# Shaping a nanobody against a DUF1330 protein

The target is a DUF1330 domain-containing protein from Pseudomonadota.

Target sequence: MSKQKGYIYAELVVNDSAYFFNEYMPRVRPVLEQYDAKFLIGQDDPQVIEGGRDVKRVVFIEFDSPERAREFYYSKDYQDVIQYRFDSASAHLYLLDGIET

Starting nanobody, numbered sequentially along the chain: QVQLVESGGGLVQAGGSLRLSCAASGRTDIINAMGWFRQAPGKEREFVAAISRSGGSTYYADSVKGRFTISRDNAKNTVYLQMNSLKPEDTAVYYCAASWENVGTGRKEYWVFYWGQGTQVTVSS

Predicted complex (target, then binder):
């Protein structure tokens, strides 16, 4: 059977860097570990080639399946901490289905 | 989970050398960079050095450039910090650090996903 990965891709503007990294990230990391998440990209200040968005941080996170990525995002554990992200950053965040390989 | 265990700290006279080691275990496949931070009494923890998974990219704090060298042995999942020409100002607890993120973007404490317990380095005059 084909293996299909799931993904979270996000473009962020981190408005309060101290709050985001000291309050949000430490709380979300255990939840990400519980869902076996793997960072493929975690980068500040990406080089913007085209487009009009203000982007300060990009993350690209892989999960074992699209269903697993959705389970993470909608989980009680993540939803209990999501307000810390809303309080410190704005985002364009996507749940994505990987191409079957 | 990832565990980091430091070793190699101690007391040394100014001008001397020490080599710190940090062995990583657990889910090391998710670690993209490792490094060292240090904390002197009454000061905030500060970046010292970092190295990429391949060892191809290294970064140093200005205060240690030319004196400290970070390296790694991927077969042992171990990172080393060779500290030469030590000064009393280098006295601190040295913490091994590991991150899920790119080595080139994080020189701040918040880049760190996992910390070791720390090893004391004391440089006497």
């Amino acid at each position: 059977m084909s293996k299909q990965k799931g993904y979270i891709y996000a473009e962020l503007v981190v408005n309060d860097s101290a709050y985001f990294f000291n309050e949000y990230m430490p709380r979300v990391r255990p939840v990400l570990e519980q869902y076996d998440a793997k960072f493929l990209i975690g980068q500040d200040d990406p080089q913007v080639i085209e487009g009009g968005r203000d982007v300060k941080r990009v993350v690209f996170i892989e999960f074992d399946s699209p269903e697993r990525a959705r389970e993470f995002y909608y989980s009680k554990d993540y939803q209990d901490v999501i307000q810390y992200r809303f309080d410190s950053a704005s985002a364009h965040l996507y749940l994505l289905d990987g191409i079957e390989t | 989970q990832v565990q980091l265990v430091e070793s190699g700290g101690g007391l040394v006279q100014a001008g001397g050398s020490l080599r710190l080691s940090c062995a990583a275990s657990g889910r090391t496949d998710i670690i993209n960079a490792m490094g060292w931070f240090r904390q002197a009494p009454g000061k905030e923890r500060e970046f010292v050095a970092a190295i990429s998974r391949s060892g191809g990219s290294t970064y140093y704090a200005d205060s240690v450039k030319g004196r400290f060298t970070i390296s790694r042995d991927n077969a042992k999942n171990t990172v080393y910090l060779q500290m030469n020409s030590l000064k009393p100002e280098d006295t601190a607890v040295y913490y091994c650090a590991a991150s899920w993120e790119n080595v080139g973007t994080g020189r701040k404490e918040y880049w760190v996903f996992y910390w070791g317990q720390g090893t004391q380095v004391t440089v006497s005059s």

All structures and outcomes here come from computation, not from experiment.

## Position 110 and its CDR3 neighbours

Is there any binding benefit from changing the binder's Glu101 to Ala and Tyr110 to Ser? None: the pair is a predicted liability. Both lie in CDR3, the third binding loop. Neither this mutant nor the starting nanobody, our working design, docks convincingly, so contacts cannot explain the difference.

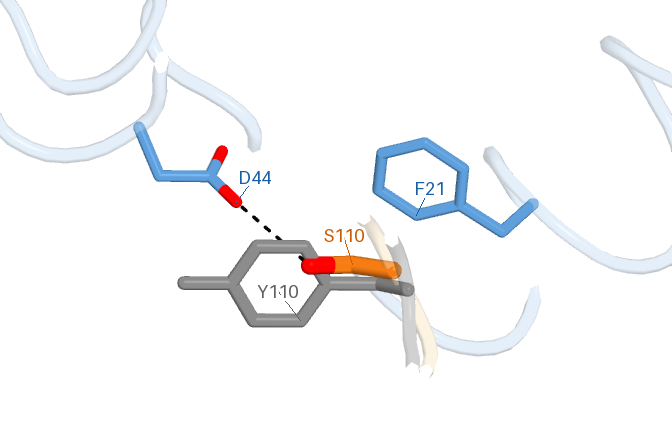
Binder Tyr110 to Ser, overlaid in the mutant's pose near target Phe21 and Asp44, with the old side chain gray, the new one orange and target residues blue. The close-ups each come from a single predicted structure, whose polar contacts are dashed; the description keeps to bonds found in a majority of the models.

Would you expect Arg27 to Gln in CDR1, with Tyr110 to Glu and Tyr114 to Leu, to help the binder engage? No, they should hinder it. Again there is no reliable pose to interpret.

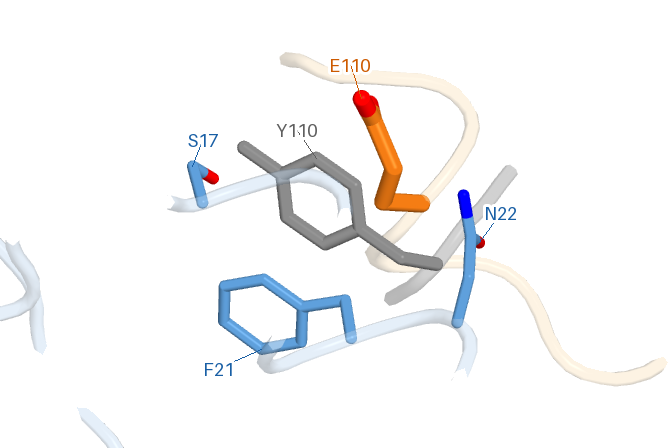
Binder Tyr110 to Glu near target Ser17, Phe21 and Asn22.

What are the binder mutations Tyr110 to Ile and Tyr114 to His likely to do to binding? Diminish it, the prediction says. Placement remains uncertain, and neither mutation can be singled out.

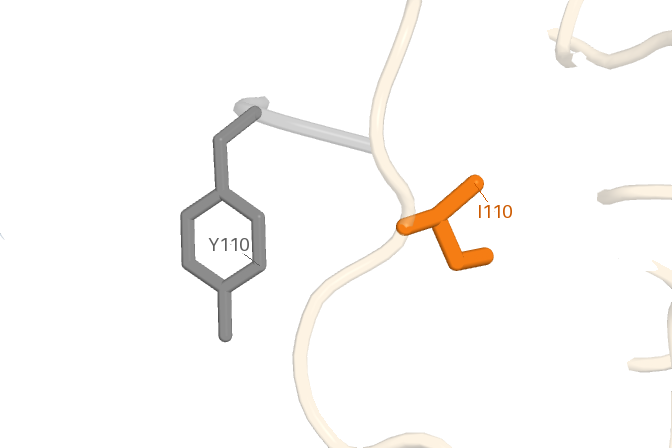
Binder Tyr110 to Ile, overlaid in the mutant's pose, with no target residue close enough to draw.

Is binder Tyr110 to His alone an improvement? Yes, a predicted one, and it becomes the working design. The nanobody now takes a definite position: His110 rests against target Phe21 and hydrogen bonds to target Asp44, while its backbone bonds to target Arg29. A smaller, polar ring may suit this partly aromatic, partly charged surface.

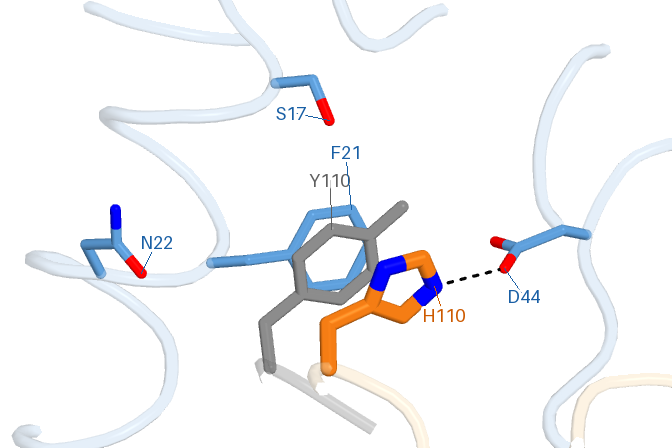
Binder Tyr110 to His near target Ser17, Phe21, Asn22 and Asp44.

## The target strand around Phe39

True or false: Asn32 to Gly with Glu101 to Ile would cost the binder some binding. True, a loss is predicted. In CDR1, Asn32 hydrogen bonds to the backbone of target Phe39. Glu101 lies against target Phe39 and Gly42 and forms a salt bridge with target Arg57. Glycine has no side chain to offer and isoleucine no charge, which may be why the pose becomes uncertain.

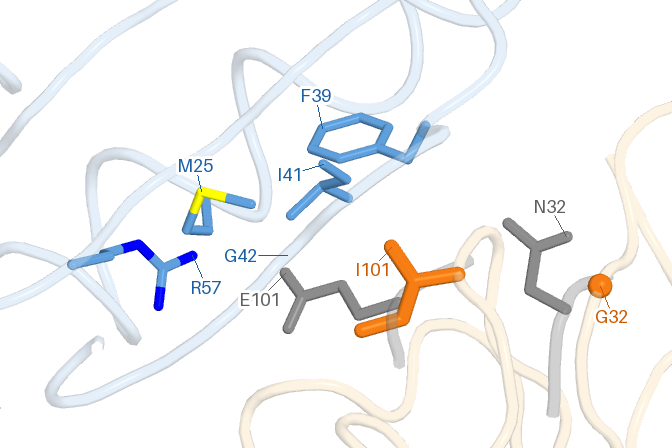
Binder Glu101 to Ile and Asn32 to Gly near target Phe39, Gly42 and Arg57.

Does the binder gain anything from Trp100 to Gln, Asn102 to Tyr and Phe113 to Gln? No, they are a large predicted liability. In the working design, Trp100 covers target Arg29, Leu32, Glu33 and Phe39, Phe113 leans on target Arg29, and Asn102 skims the target strand from Leu40 to Gln43. The mutant has no dependable pose, perhaps because it gives up two packing rings while adding bulk beside the strand.

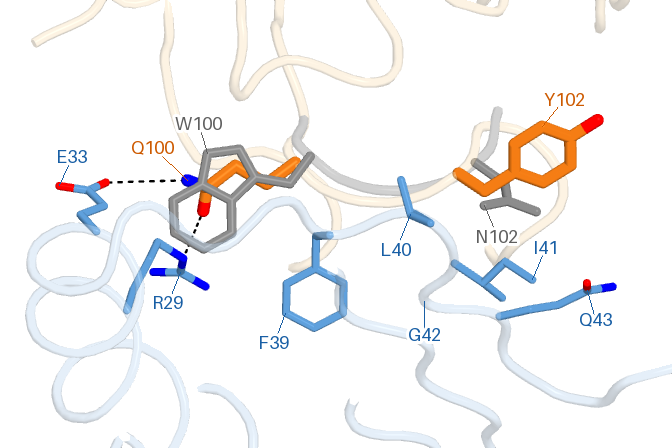
Binder Trp100 to Gln and Asn102 to Tyr near target Arg29, Glu33, Phe39 and Gly42.

Should Arg27 to Tyr, Asp29 to Tyr and Val112 to Thr help the binder engage? No, they are expected to hinder it badly, and docking becomes unreliable. Binder Arg27 pairs with target Asp36, whereas binder Asp29 and Val112 only graze target Lys38 and Arg29, respectively. These modest contacts do not readily explain so large a drop.

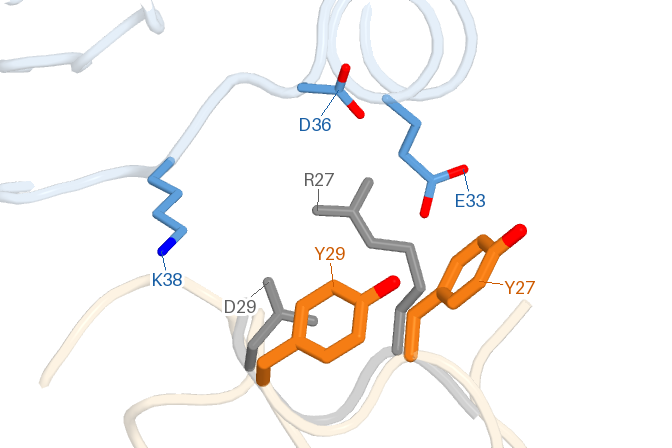
Binder Asp29 to Tyr and Arg27 to Tyr, overlaid on the working design's pose near target Glu33, Asp36 and Lys38.

## The target helix at Arg29 and Glu33

What is binder Tyr114 to Asn likely to do? Sharply diminish predicted binding. The tyrosine hydrogen bonds to target Glu33, and the mutant cannot be placed with confidence. Asparagine is probably too short to reach, though losing the ring may matter too.

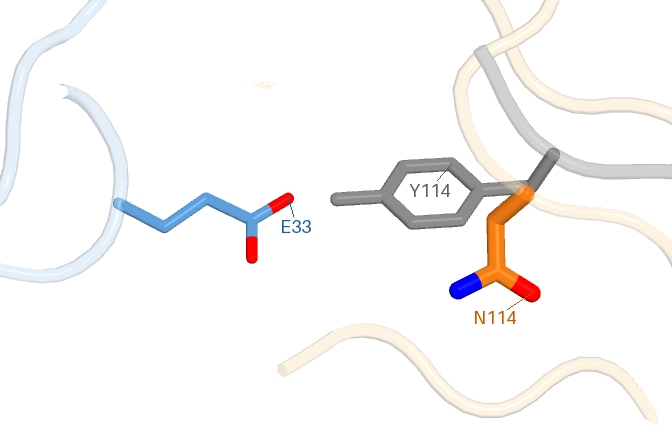
Binder Tyr114 to Asn near target Glu33.

Does Phe113 to Trp with Tyr114 to His improve on the working design? Yes, modelled binding improves, and both are carried forward. Where binder Phe113 meets only target Arg29, Trp113 also reaches target Met25 and Phe39. Meanwhile, the binder loses the bond from position 114 to target Glu33, and its Trp100 loses contact with target Arg29. The broader ring at 113 plausibly outweighs these losses, although it is not tested alone.

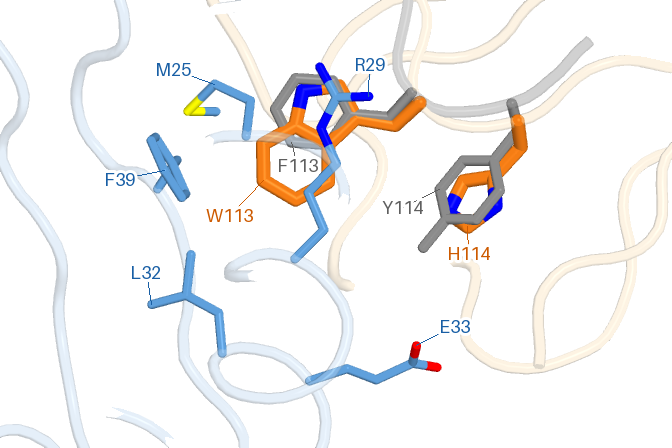
Binder Phe113 to Trp and Tyr114 to His near target Met25, Arg29, Glu33 and Phe39.

True or false: Arg27 to Gln, Gly106 to Ile and His114 to Tyr would cost the binder some binding. False: a large gain is predicted, and all three enter the working design. Tyr114 recovers its bond to target Glu33. Neither Gln27 nor Ile106 holds a lasting contact, so the salt bridge to target Asp36 appears dispensable.

Elsewhere, binder Trp100 gains target Ala37, binder Trp111 gains target Phe20, and binder Thr105 bonds to the backbone of target Gly42. Binder His110 loses its bond to target Asp44. CDR3 seems to settle differently, but no single mutation can claim the credit.

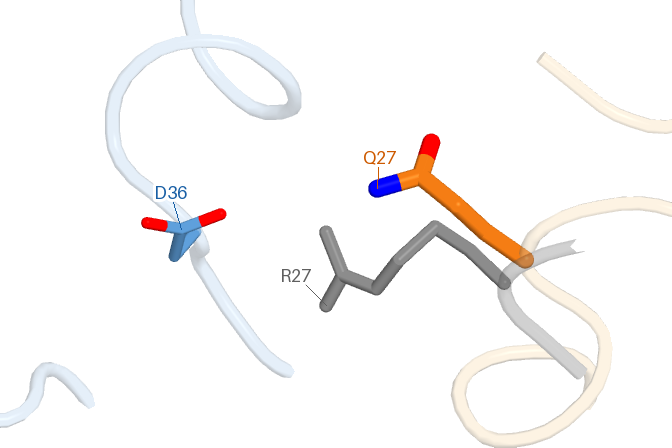
Binder Arg27 to Gln near target Asp36.

## CDR3 between target Gly42 and Phe21

Is there any benefit from binder Glu101 to Thr, Asn102 to Met and His110 to Phe? None: computed binding falls steeply, and no clear pose remains. Threonine cannot replace the salt bridge to target Arg57. Asn102 bonds to the backbone of target Gly42 through both its own backbone and its side chain, and methionine lacks that side-chain amide. Either loss could contribute, as could the nonpolar ring at 110.

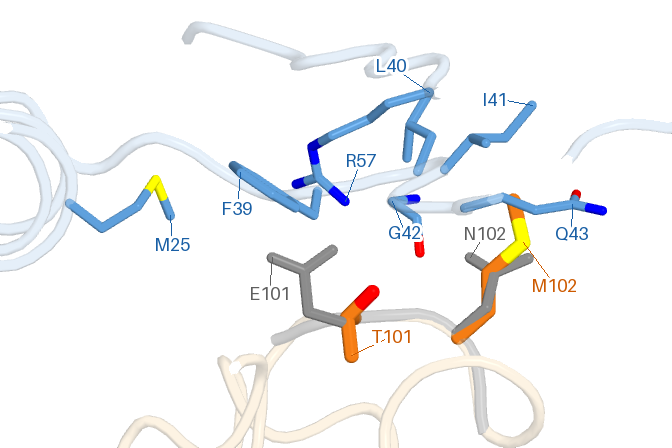
Binder Asn102 to Met and Glu101 to Thr, overlaid on the working design's pose near target Phe39, Gly42 and Arg57.

Would you expect binder Trp111 to Glu to help? No, it is predicted to hinder engagement. The tryptophan spans target Phe20, Phe21, Met25, Asp44 and Arg57. Glutamate keeps Phe21 and forms a salt bridge with Arg57, but brings its negative charge close to Asp44. Binder Val112 gains a backbone bond to target Arg29, while binder Thr105 loses its bond to target Gly42. Lost packing and charge repulsion probably outweigh the new bonds.

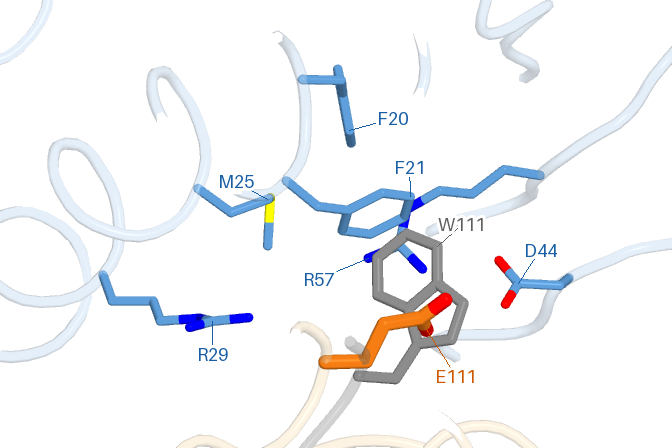
Binder Trp111 to Glu near target Phe20, Phe21, Met25, Asp44 and Arg57.

What is binder His110 to Ile likely to do to binding? Weaken it, by prediction. Isoleucine still touches target Phe21, but the backbone bond to target Arg29 disappears. Its branched side chain may shift the loop, which is one way a mutation can break a bond made by the backbone.

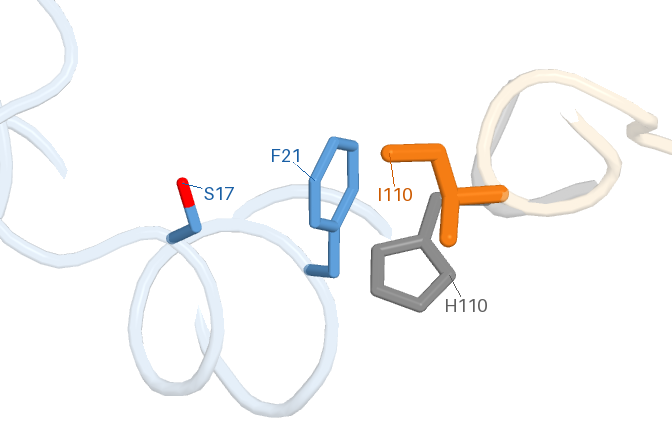
Binder His110 to Ile near target Ser17 and Phe21.

Is the mutant with Ala33 to Ser, His110 to Glu and Trp113 to Leu an improvement on the working design? No, it is a predicted step backward. Binder position 33 has no steady contact either way. Glu110 keeps target Phe21 but loses the bond to target Arg29. Leu113 gains a backbone bond to that arginine but gives up the tryptophan's packing against it and target Phe39.

Binder Trp100 and Tyr114 now lean on target Arg29, while Trp100 leaves target Glu33 and Ala37, and binder Glu101 leaves target Phe39. This looks like a poor exchange.

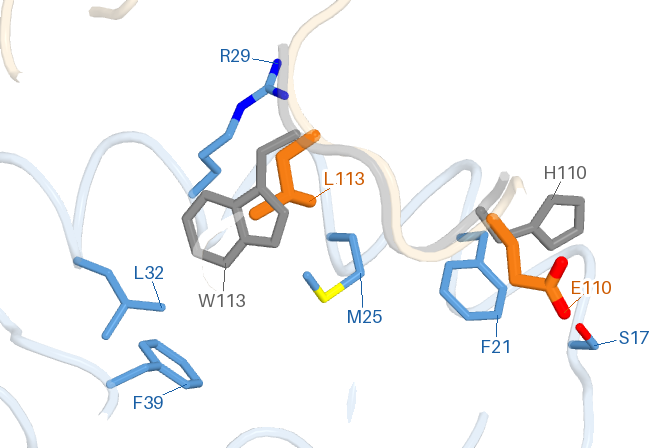
Binder Trp113 to Leu and His110 to Glu near target Phe21, Met25, Arg29 and Phe39.

True or false: His110 to Phe with Trp113 to Leu would cost the binder some binding. True, and the predicted loss is large. Phe110 touches target Ser17 and Phe21 but lacks the bond to target Arg29. The shifts at binder positions 100, 101, 113 and 114 recur, suggesting that the shared Leu113 drives them, although its share of the loss is unknown.

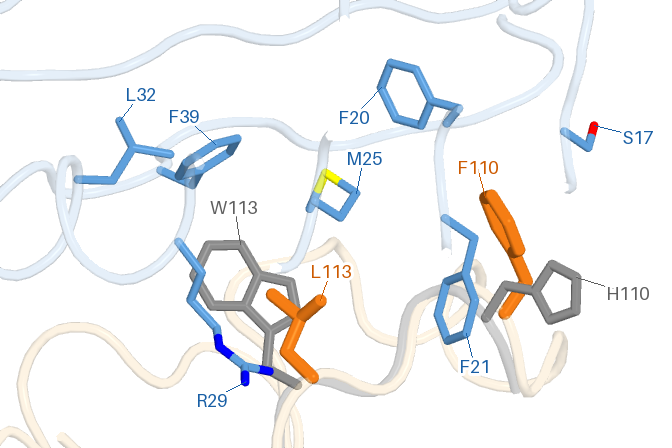
Binder His110 to Phe and Trp113 to Leu near target Ser17, Phe21, Arg29 and Phe39.

## The backbone and ring of target Phe39

Does binder Asn32 to Asp bring any benefit? None: it is a severe predicted liability and leaves the pose unresolved. The side chains are similar in shape, but asparagine can donate a hydrogen bond and aspartate normally cannot. The link to the backbone of target Phe39 probably needs that donor, and the added charge may also hurt.

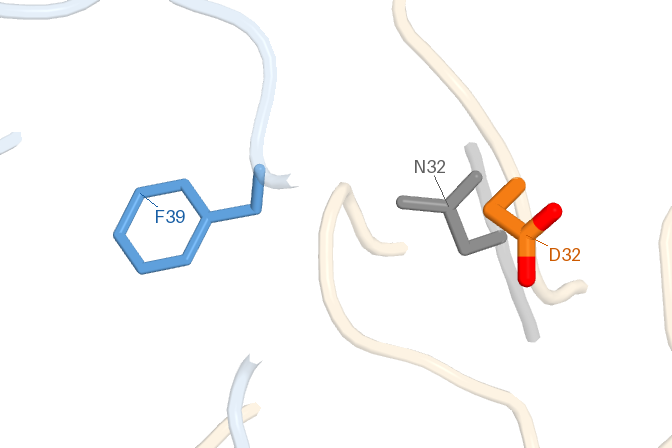
Binder Asn32 to Asp near target Phe39.

Would you expect Trp100 to Phe and Glu101 to Tyr to help the binder engage? No, modelled engagement is far poorer, with no trustworthy pose. Phenylalanine may be too small to span target Leu32, Glu33, Ala37 and Phe39 as tryptophan does, and tyrosine cannot form the salt bridge to target Arg57. The two effects cannot be separated here.

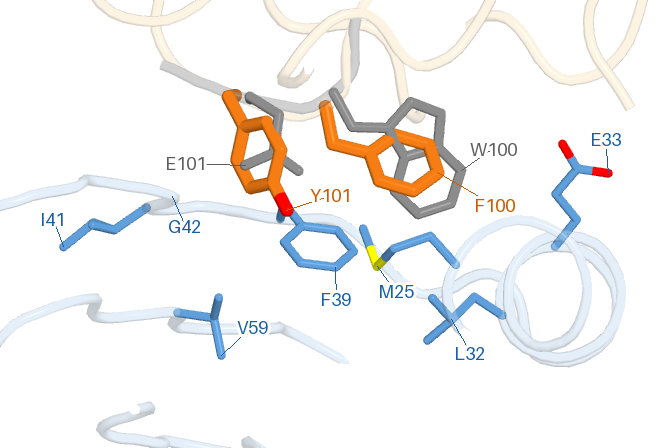
Binder Glu101 to Tyr and Trp100 to Phe near target Leu32, Glu33, Phe39 and Gly42.

## The whole interface

The best design carries Arg27 to Gln, Gly106 to Ile, Tyr110 to His and Phe113 to Trp. It has a confidently modelled interface and is predicted to bind far better than the start.

Final sequence: QVQLVESGGGLVQAGGSLRLSCAASGQTDIINAMGWFRQAPGKEREFVAAISRSGGSTYYADSVKGRFTISRDNAKNTVYLQMNSLKPEDTAVYYCAASWENVGTIRKEHWVWYWGQGTQVTVSS

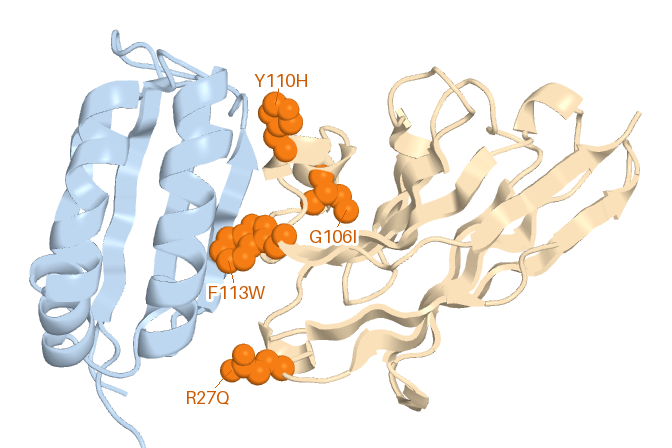
The final complex, with the target pale blue, the binder pale orange and side chains that differ from the start as orange spheres.

So what does this target want? The predictions favor broad aromatic side chains in the binder's CDR3: Trp100 against target Leu32 and Phe39, Trp111 against target Phe20, Phe21 and Met25, and Trp113 against target Arg29 and Phe39. At binder position 110 they favor histidine, beside target Phe21.

Around these rings, the favored design places matched polar partners. Binder Asn32, Asn102 and Thr105 bond to the target backbone at Phe39, Gly42 and Asp44, and binder Tyr114 reaches target Glu33. Binder Glu101 pairs with target Arg57, and binder Lys108 with target Asp44 and Asp45. Support for Thr105 and Lys108 comes from modelled contacts alone, and binder positions 100, 101, 102 and 113 change only alongside others.

The predictions argue against shrinking the binder's tryptophans, removing its charge at 101, or placing an acid at 32 or 111, isoleucine at 110 or asparagine at 114.